# Nanobody substitutions against a Pseudonocardia anti-sigma factor antagonist

The target is an anti-sigma factor antagonist from Pseudonocardia, or possibly one domain of it.

Target sequence: MHDPDTHSLRQDDPAPLRLDVDDRPDALVLVVGGEIDNTTVDSLREAMDRAVADLGDRHLVLDLAHVEFFGSAGIAVLVEALSGVWATAGAQQPFRIVVDDTRPVLRPIQVSGLESHLRLYSDLADALSGT

Starting nanobody (VHH, 124 residues): QVQLVESGGSLVQPGGSLRLSCAASGRDFSILVMGWFRQAPGKEREFVAAIVWISDRINYADSAKGRFTLSRDNTKNTVYLQMNSLKPDDTAVYYCAAIALVIRGGSRRVEEYWGQGTQVTVSS

Predicted starting complex, target first:
Amino acid sequence: MHDPDTHSLRQDDPAPLRLDVDDRPDALVLVVGGEIDNTTVDSLREAMDRAVADLGDRHLVLDLAHVEFFGSAGIAVLVEALSGVWATAGAQQPFRIVVDDTRPVLRPIQVSGLESHLRLYSDLADALSGT
Amino acid sequence: QVQLVESGGSLVQPGGSLRLSCAASGRDFSILVMGWFRQAPGKEREFVAAIVWISDRINYADSAKGRFTLSRDNTKNTVYLQMNSLKPDDTAVYYCAAIALVIRGGSRRVEEYWGQGTQVTVSS
């Protein structure tokens, strides 16, 4: 009970990642909360893969407004999503991303150079309307 | 500026195989995504396959799955498309494409680049 090494080696209870899919006629919204890191990213990657595969001619909206940590694993998923948009056969619009600028998501996107290829919105309503 | 140069396009018989290559060259860039599109006469350009450089994840179009294999050589910034069981419907100009991180005027930017294309013709 006193050995923190044993407790610190436990990776069976990672910080929660919350994923919800809002399947709308004109958009598919993937709502993400919690932490995006090396231990949670596979779940996000799988959800993104399904979203891109099911997208059709709808807009994909990735709602990151409730993300509490966004590391390099998150950037890799965004790069993979750009490749997936290529794969949707004529879907020429970039996917739309909701960020809250008080959360730790916007700066990593800016530093990575991806901002010019991403459509960023401050809330979901704007992302859904495209304005 | 990044340049993409395709090679390997040729005339082949139905059922044949062909390997395309595309090399990226330039200054101050890193590949993020690299892959292939194709355009048949009178049709819109369509996706074939692409690889995400950092993760090695590959996306294939449905028309390519099971017949085409995308691979890369990281040391040469090069992708290869091995095309097997070729059909007349695969006849097209094949374009290499990349999404790359570039440094331009001290700024980091993500830009999209296209090759000039290589002709693949599948005919008896």
């Amino acid at each position: 009970m006193h050995d923190p090494d044993t407790h610190s080696l436990r990776q069976d209870d990672p910080a929660p990642l919350r994923l919800d899919v809002d399947d709308r006629p004109d958009a598919l919204v993937l709502v993400v909360g919690g932490e995006i890191d090396n231990t949670t990213v596979d779940s996000l990657r799988e959800a993104m893969d399904r979203a891109v595969a099911d997208l059709g001619d709808r807009h994909l909206v990735l709602d990151l407004a409730h993300v509490e940590f966004f590391g390099s694993a998150g950037i890799a998923v965004l790069v993979e999503a750009l490749s997936g948009v290529w794969a949707t056969a004529g879907a020429q619009q970039p996917f739309r991303i909701v960020v809250d600028d008080t959360r730790p998501v916007l700066r990593p996107i800016q530093v990575s150079g991806l901002e010019s290829h991403l459509r960023l919105y401050s809330d979901l309503a704007d992302a859904l309307s495209g304005t | 500026q990044v340049q993409l140069v395709e090679s390997g396009g040729s005339l082949v018989q139905p059922g044949g195989s062909l390997r395309l290559s595309c090399a990226a060259s330039g200054r101050d860039f890193s590949i993020l995504v690299m892959g292939w599109f194709r355009q048949a006469p009178g049709k819109e350009r369509e996706f074939v396959a692409a690889i995400v450089w950092i993760s090695d994840r590959i996306n294939y179009a449905d028309s390519a799955k099971g017949r085409f294999t995308l691979s890369r050589d990281n040391t040469k910034n090069t992708v290869y498309l091995q095309m097997n069981s070729l059909k007349p419907d695969d006849t097209a100009v094949y374009y290499c494409a990349a999404i790359a991180l570039v440094i331009r005027g001290g700024s980091r930017r993500v830009e999209e680049y296209w090759g000039q294309g290589t002709q693949v013709t599948v005919s008896s």

Numbering is sequential along each chain and follows no antibody scheme. All structures and binding effects here are model predictions, not experimental findings.

The site is mostly helical, spanning target residues 72–87 and 111–117, with Arg45 alongside. At the start, the nanobody's Val33, Phe37, Phe47, Ala50, Ala97, Ile99 and Glu112 surround target Trp86. CDR2 meets target Glu80 and Ser83, while CDR3 runs past target Val111 to His117. Every substitution is in the nanobody, and each mutant is built on and compared with the working design, the best so far.

## 1. Val110Ala

Val110Ala, in CDR3, is predicted to bind more tightly. Valine lies against target Gly113, Leu114 and His117. Alanine stays against His117 and makes backbone hydrogen bonds to target Gly113 and Ser116, in place of one to His117. The smaller side chain probably lets the main chain settle closer. This becomes the working design.

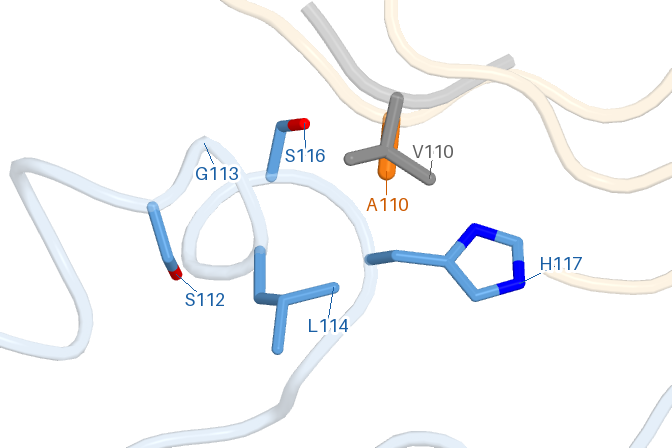
Val110Ala beside target Ser112, Gly113, Leu114, Ser116 and His117, with the old side chain gray, the new one orange and target residues blue. These views use one predicted model apiece and draw its polar contacts as dashes; the text counts only contacts that most of the models share.

## 2. Ile99Leu

Ile99Leu, in CDR3, leaves the score about level. Isoleucine touches target Trp86 and His117, whereas leucine retains only His117. Either aliphatic shape seems acceptable, and Ile99 stays.

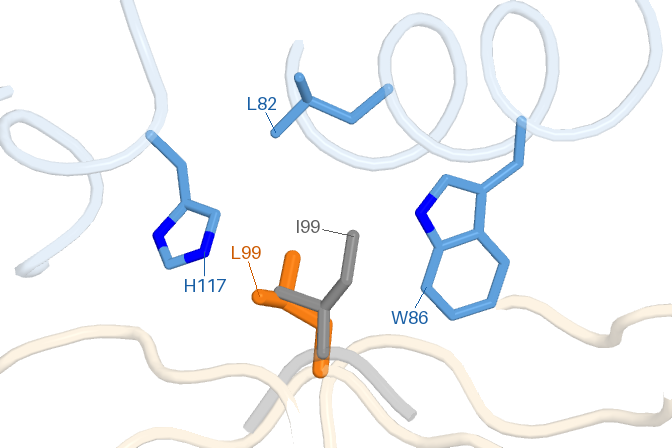
Ile99Leu with target Leu82, Trp86 and His117.

## 3. Ser55Asn/Arg109Thr

Ser55Asn/Arg109Thr is superior by the score. In CDR2, asparagine preserves serine's hydrogen bond to target Glu80. In CDR3, Arg109 rests on target Ser116, while threonine only grazes Gly113 and Ser116. These contacts do not explain the gain or apportion it. Both substitutions are kept.

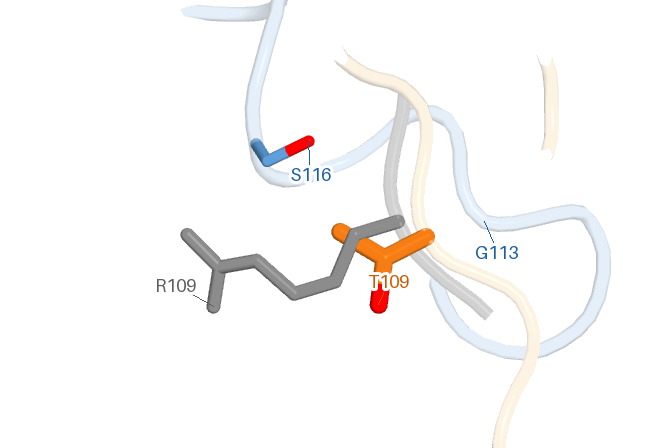
Arg109Thr near target Gly113 and Ser116.

## 4. Ala97Lys/Ile99Leu/Leu101Gln/Glu111Asp

The calculation favors Ala97Lys/Ile99Leu/Leu101Gln/Glu111Asp, all in CDR3. Lys97 meets target Trp86 as alanine did, but offers a longer chain to the ring. Leu99 again touches only target His117. Gln101 trades leucine's contact with target Gly113 for a hydrogen bond to the Ser112 backbone, and Asp111 gives up a faint contact with target His117.

The nanobody's Glu112 gains a hydrogen bond to target Trp86, while Ala110 loses its bond to target Ser116. No single substitution can be credited, and all four enter the working design.

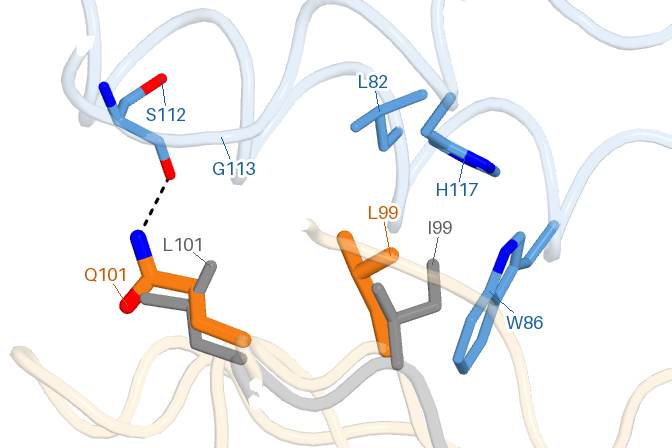
Ile99Leu and Leu101Gln among target Leu82, Trp86, Ser112, Gly113 and His117.

## 5. Lys97Ala/Thr109Arg

Lys97Ala/Thr109Arg is predicted to bind more weakly. Both residues at 97 touch target Trp86, and both at 109 merely brush target Gly113. Lysine may cover the indole better than alanine, but the paired reversion leaves the cause open. Lys97 and Thr109 remain.

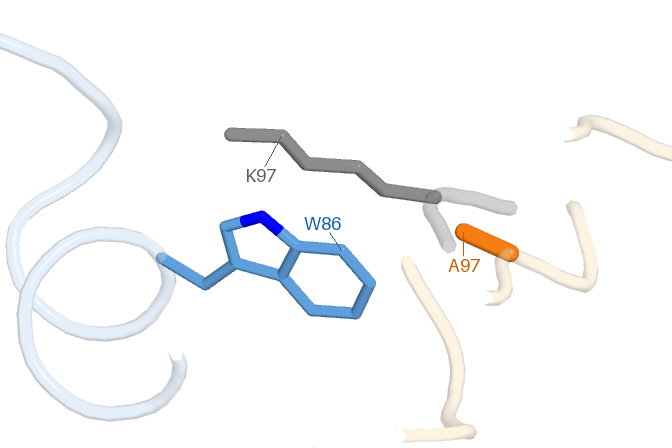
Lys97Ala next to target Trp86.

## 6. Lys97Ile

Lys97Ile is strongly disfavored by the calculation. The nanobody adopts a different pose, with residue 97 against target Val111 instead of Trp86. A β-branched side chain may fit poorly where flexible lysine can bend around the ring. The mutant is dropped.

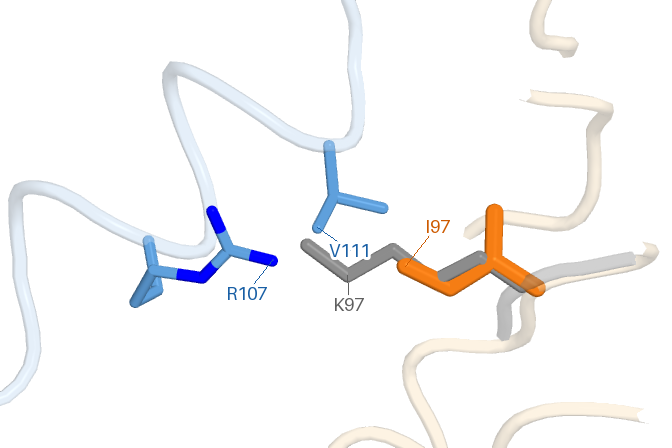
Lys97Ile with target Arg107 and Val111, the old binder superposed on the new pose.

## 7. Leu32Val/Asn59Thr/Lys97Ile/Leu99Asn

Leu32Val/Asn59Thr/Lys97Ile/Leu99Asn is far inferior by the score. In CDR1, Val32 keeps target Val79 and adds Leu114. In CDR2, Thr59 loses asparagine's hydrogen bond to target Ser83. Ile97 stays on target Trp86 this time, while Asn99 reaches target Leu82 and Trp86 and hydrogen-bonds to His117. The nanobody's Arg108 lets go of target Val111 and Ser112.

Lys97Ile is costly alone and may account for much of the loss, although the others could contribute. None is retained.

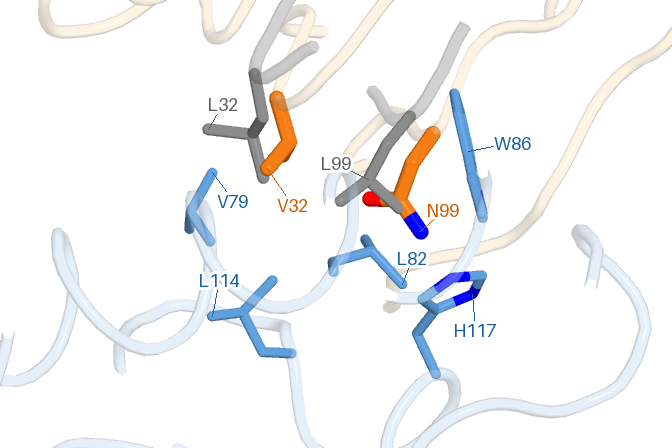
Leu99Asn and Leu32Val with target Val79, Leu82, Trp86, Leu114 and His117.

## 8. Leu99His

Predicted binding is much weaker with Leu99His. Histidine adds target Leu82 and Trp86 to leucine's contact with His117. However, Ala110 loses its backbone bond to target Gly113, and Arg108 leaves target Ser112. A polar ring in this largely hydrophobic spot may displace the rest of CDR3. Leucine stays.

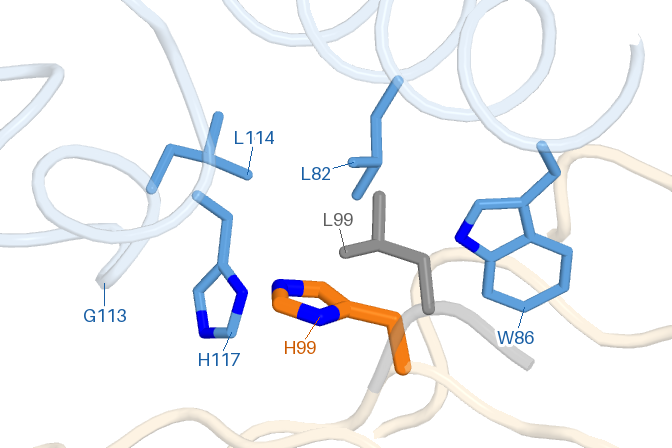
Leu99His among target Leu82, Trp86, Gly113, Leu114 and His117.

## 9. Lys97Tyr

The calculation heavily disfavors Lys97Tyr. The pose changes, and residue 97 leaves target Trp86 to hydrogen-bond with target Ser112. The space beside the indole apparently suits a rigid ring no better than a branched chain. Lys97 is kept.

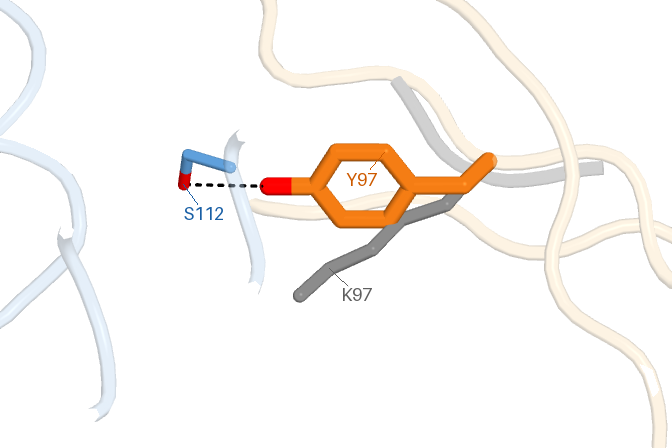
Lys97Tyr near target Ser112, with the old binder overlaid on the new pose.

## 10. Ala98Ile/Gln101Leu

Ala98Ile/Gln101Leu scores about the same as the working design. CDR3 residue 98 remains marginal to target Trp86. Leu101 cannot make glutamine's hydrogen bond to the target Ser112 backbone, and Arg108 loses its hold on target Val111 and Ser112. These contacts appear dispensable, unless Ile98 compensates. The pair is not adopted.

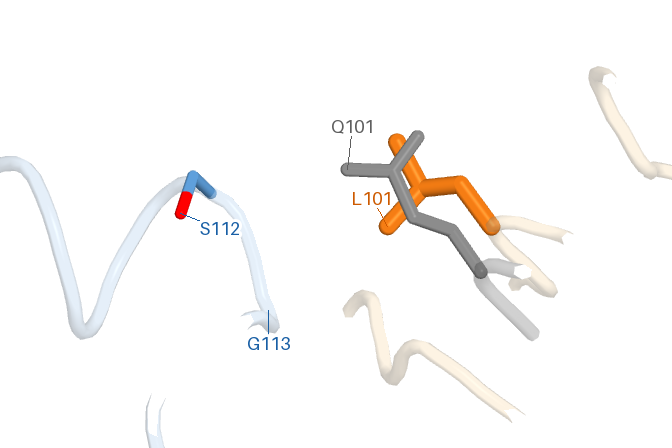
Gln101Leu beside target Ser112 and Gly113.

## 11. Asn55His/Ala98Leu

Asn55His/Ala98Leu is inferior by the score. His55 rests on target Ala76 and forfeits the hydrogen bond to Glu80, while Leu98 has no lasting target contact. Leu32 also leaves target Val79, and Glu112 loses its bond to target Trp86. Losing a donor to the Glu80 carboxylate is a plausible cause, though not an isolated one. Both substitutions are discarded.

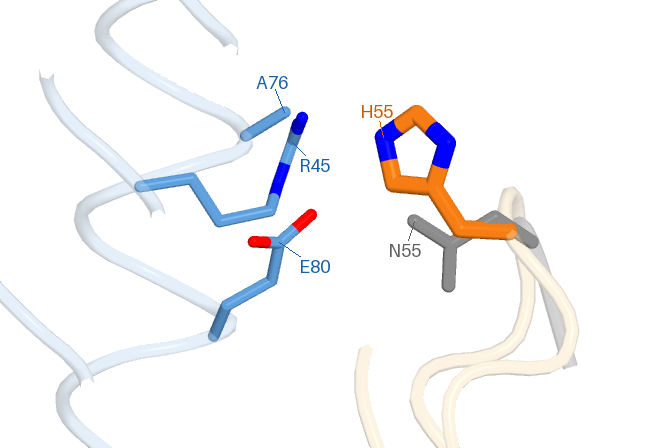
Asn55His with target Arg45, Ala76 and Glu80.

## 12. Gln101Ser

Gln101Ser makes little difference to predicted binding. Serine preserves the hydrogen bond to the target Ser112 backbone. Ile54 gains target Ala76, while Leu32 leaves target Val79, and Arg108 and Glu112 lose their bonds to target Val111 and Trp86, respectively. Position 101 seems tolerant, and glutamine remains.

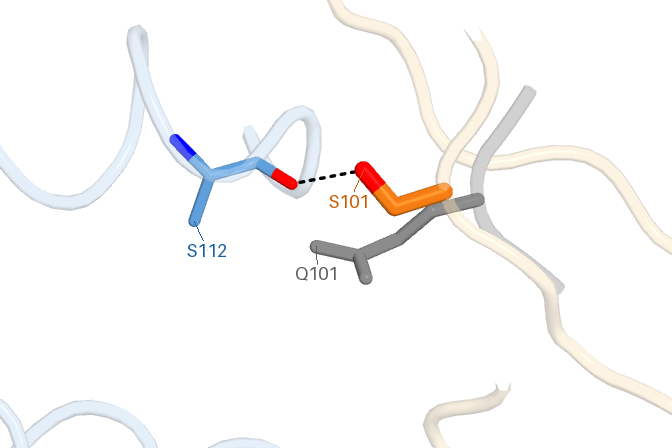
Gln101Ser next to target Ser112.

## 13. Leu32Ile/Asn55Lys/Asn59Gln/Glu112Leu

Leu32Ile/Asn55Lys/Asn59Gln/Glu112Leu scores far below the working design. No reliable pose emerges, so new contacts cannot be read. The replaced residues engage target Val79 (Leu32), Glu80 (Asn55), Ser83 (Asn59), and Trp86 and His117 (Glu112). Leucine cannot supply glutamate's side-chain hydrogen bonds, but any of the substitutions could be responsible. The working design stands.

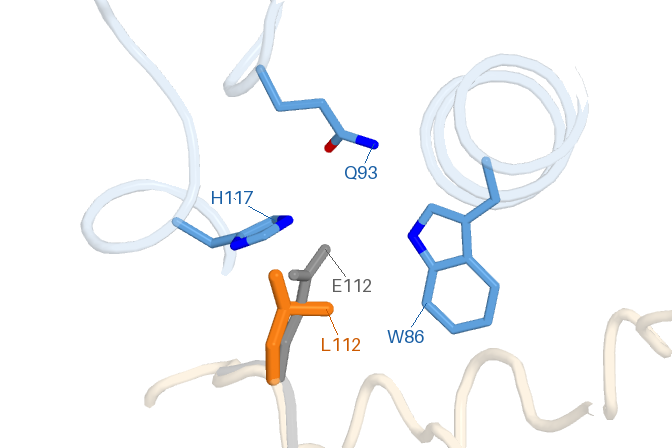
Glu112Leu with target Trp86, Gln93 and His117, the mutant placed on the earlier design's pose.

## 14. Arg108Gly

Arg108Gly, in CDR3, is favored by the calculation. Arginine hydrogen-bonds to the target Val111 backbone and lies on Ser112 and Gly113, whereas glycine only skims Gly113. Gln101 takes over the bond to Val111, and Val52 and Ile54 gain target Val79 and Ala76. In exchange, Arg57 loses its salt bridge to target Asp49, and Leu32 and Leu99 loosen from target Val79 and His117.

Removing a bulky side chain probably lets the loops reseat. Gly108 joins the working design.

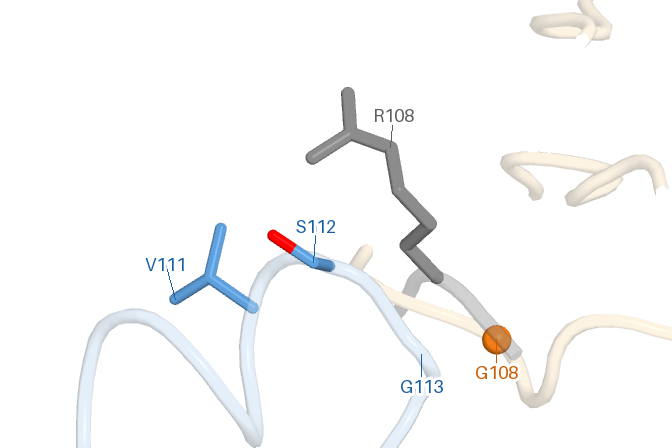
Arg108Gly beside target Val111, Ser112 and Gly113.

## 15. Leu99Glu

Leu99Glu is predicted to bind far more weakly. Leucine only lightly touches target Leu82, Trp86 and His117, yet with glutamate the model finds no dependable pose. Burying a carboxylate here would be costly, and it might also disturb CDR3 itself. Leu99 is retained.

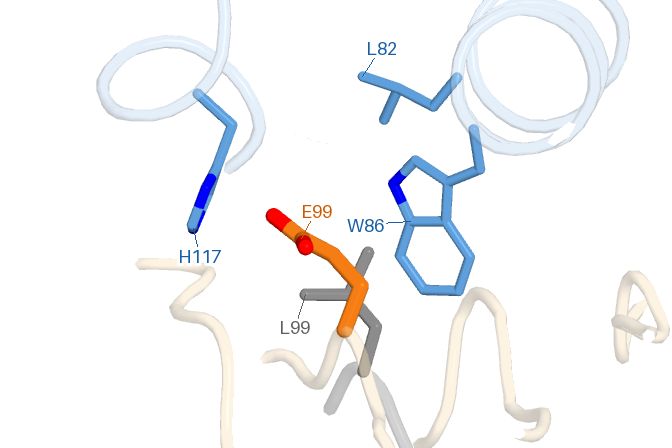
Leu99Glu with target Leu82, Trp86 and His117.

## 16. Leu32His/Ala98Val

Leu32His/Ala98Val is superior by the score. Leucine at 32 has only glancing contact with target Val79, Ser112 and Leu114. Histidine lies against Val79 and Leu114 and hydrogen-bonds to the Ser112 backbone, a good match for a hydrophobic patch with a polar edge. Val98, like alanine, scarcely reaches target Trp86, and the nanobody's Glu112 gains a hydrogen bond to that ring. The contacts point to His32, but neither substitution is tested alone. Both are kept.

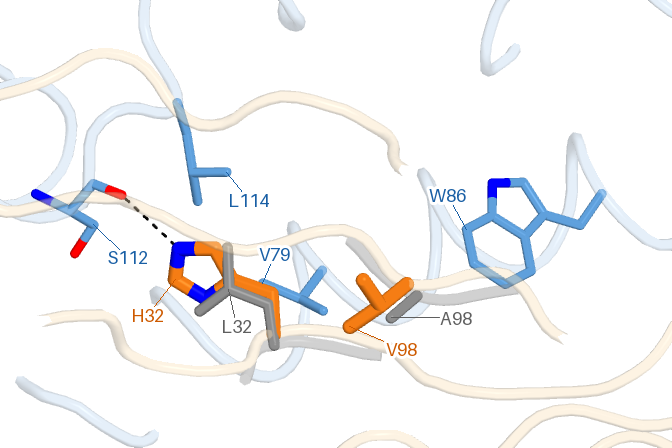
Leu32His and Ala98Val with target Val79, Trp86, Ser112 and Leu114.

## The resulting design

Mutant 16 is the best overall, with a confidently modelled interface and much tighter predicted binding than the start. It carries Leu32His/Ser55Asn/Ala97Lys/Ala98Val/Ile99Leu/Leu101Gln/Arg108Gly/Arg109Thr/Val110Ala/Glu111Asp.

Final sequence: QVQLVESGGSLVQPGGSLRLSCAASGRDFSIHVMGWFRQAPGKEREFVAAIVWINDRINYADSAKGRFTLSRDNTKNTVYLQMNSLKPDDTAVYYCKVLAQVIRGGSGTADEYWGQGTQVTVSS

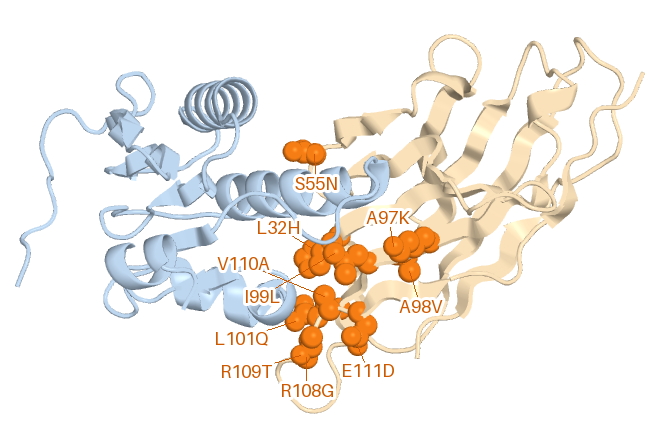
The final complex, with the target pale blue, the binder pale orange and side chains that differ from the start as orange spheres.

## What this target wants from a binder

The predictions favor enclosing target Trp86 with the nanobody's Val33, Phe37, Phe47, Ala50 and a slender, flexible Lys97, with Glu112 accepting a hydrogen bond. Nearby, position 99 does best with leucine or isoleucine, even when its contacts are light.

At target Glu80, they favor a small hydrogen-bond donor at 55 and the Arg57 salt bridge. Val52 and Ile54 cover target Val79 and Ala76, and His32 appears to suit the patch between target Val79, Ser112 and Leu114.

Along target residues 111–117, the calculation prefers small side chains, Gly108 and Ala110, with hydrogen bonds made largely through backbone. Position 101 is more permissive.

The predictions argue against isoleucine or tyrosine at 97 and histidine or glutamate at 99. They also caution against judging a side chain by how much it touches: His99 contacts more of the target and scores much worse, while Gly108 contacts less and scores better.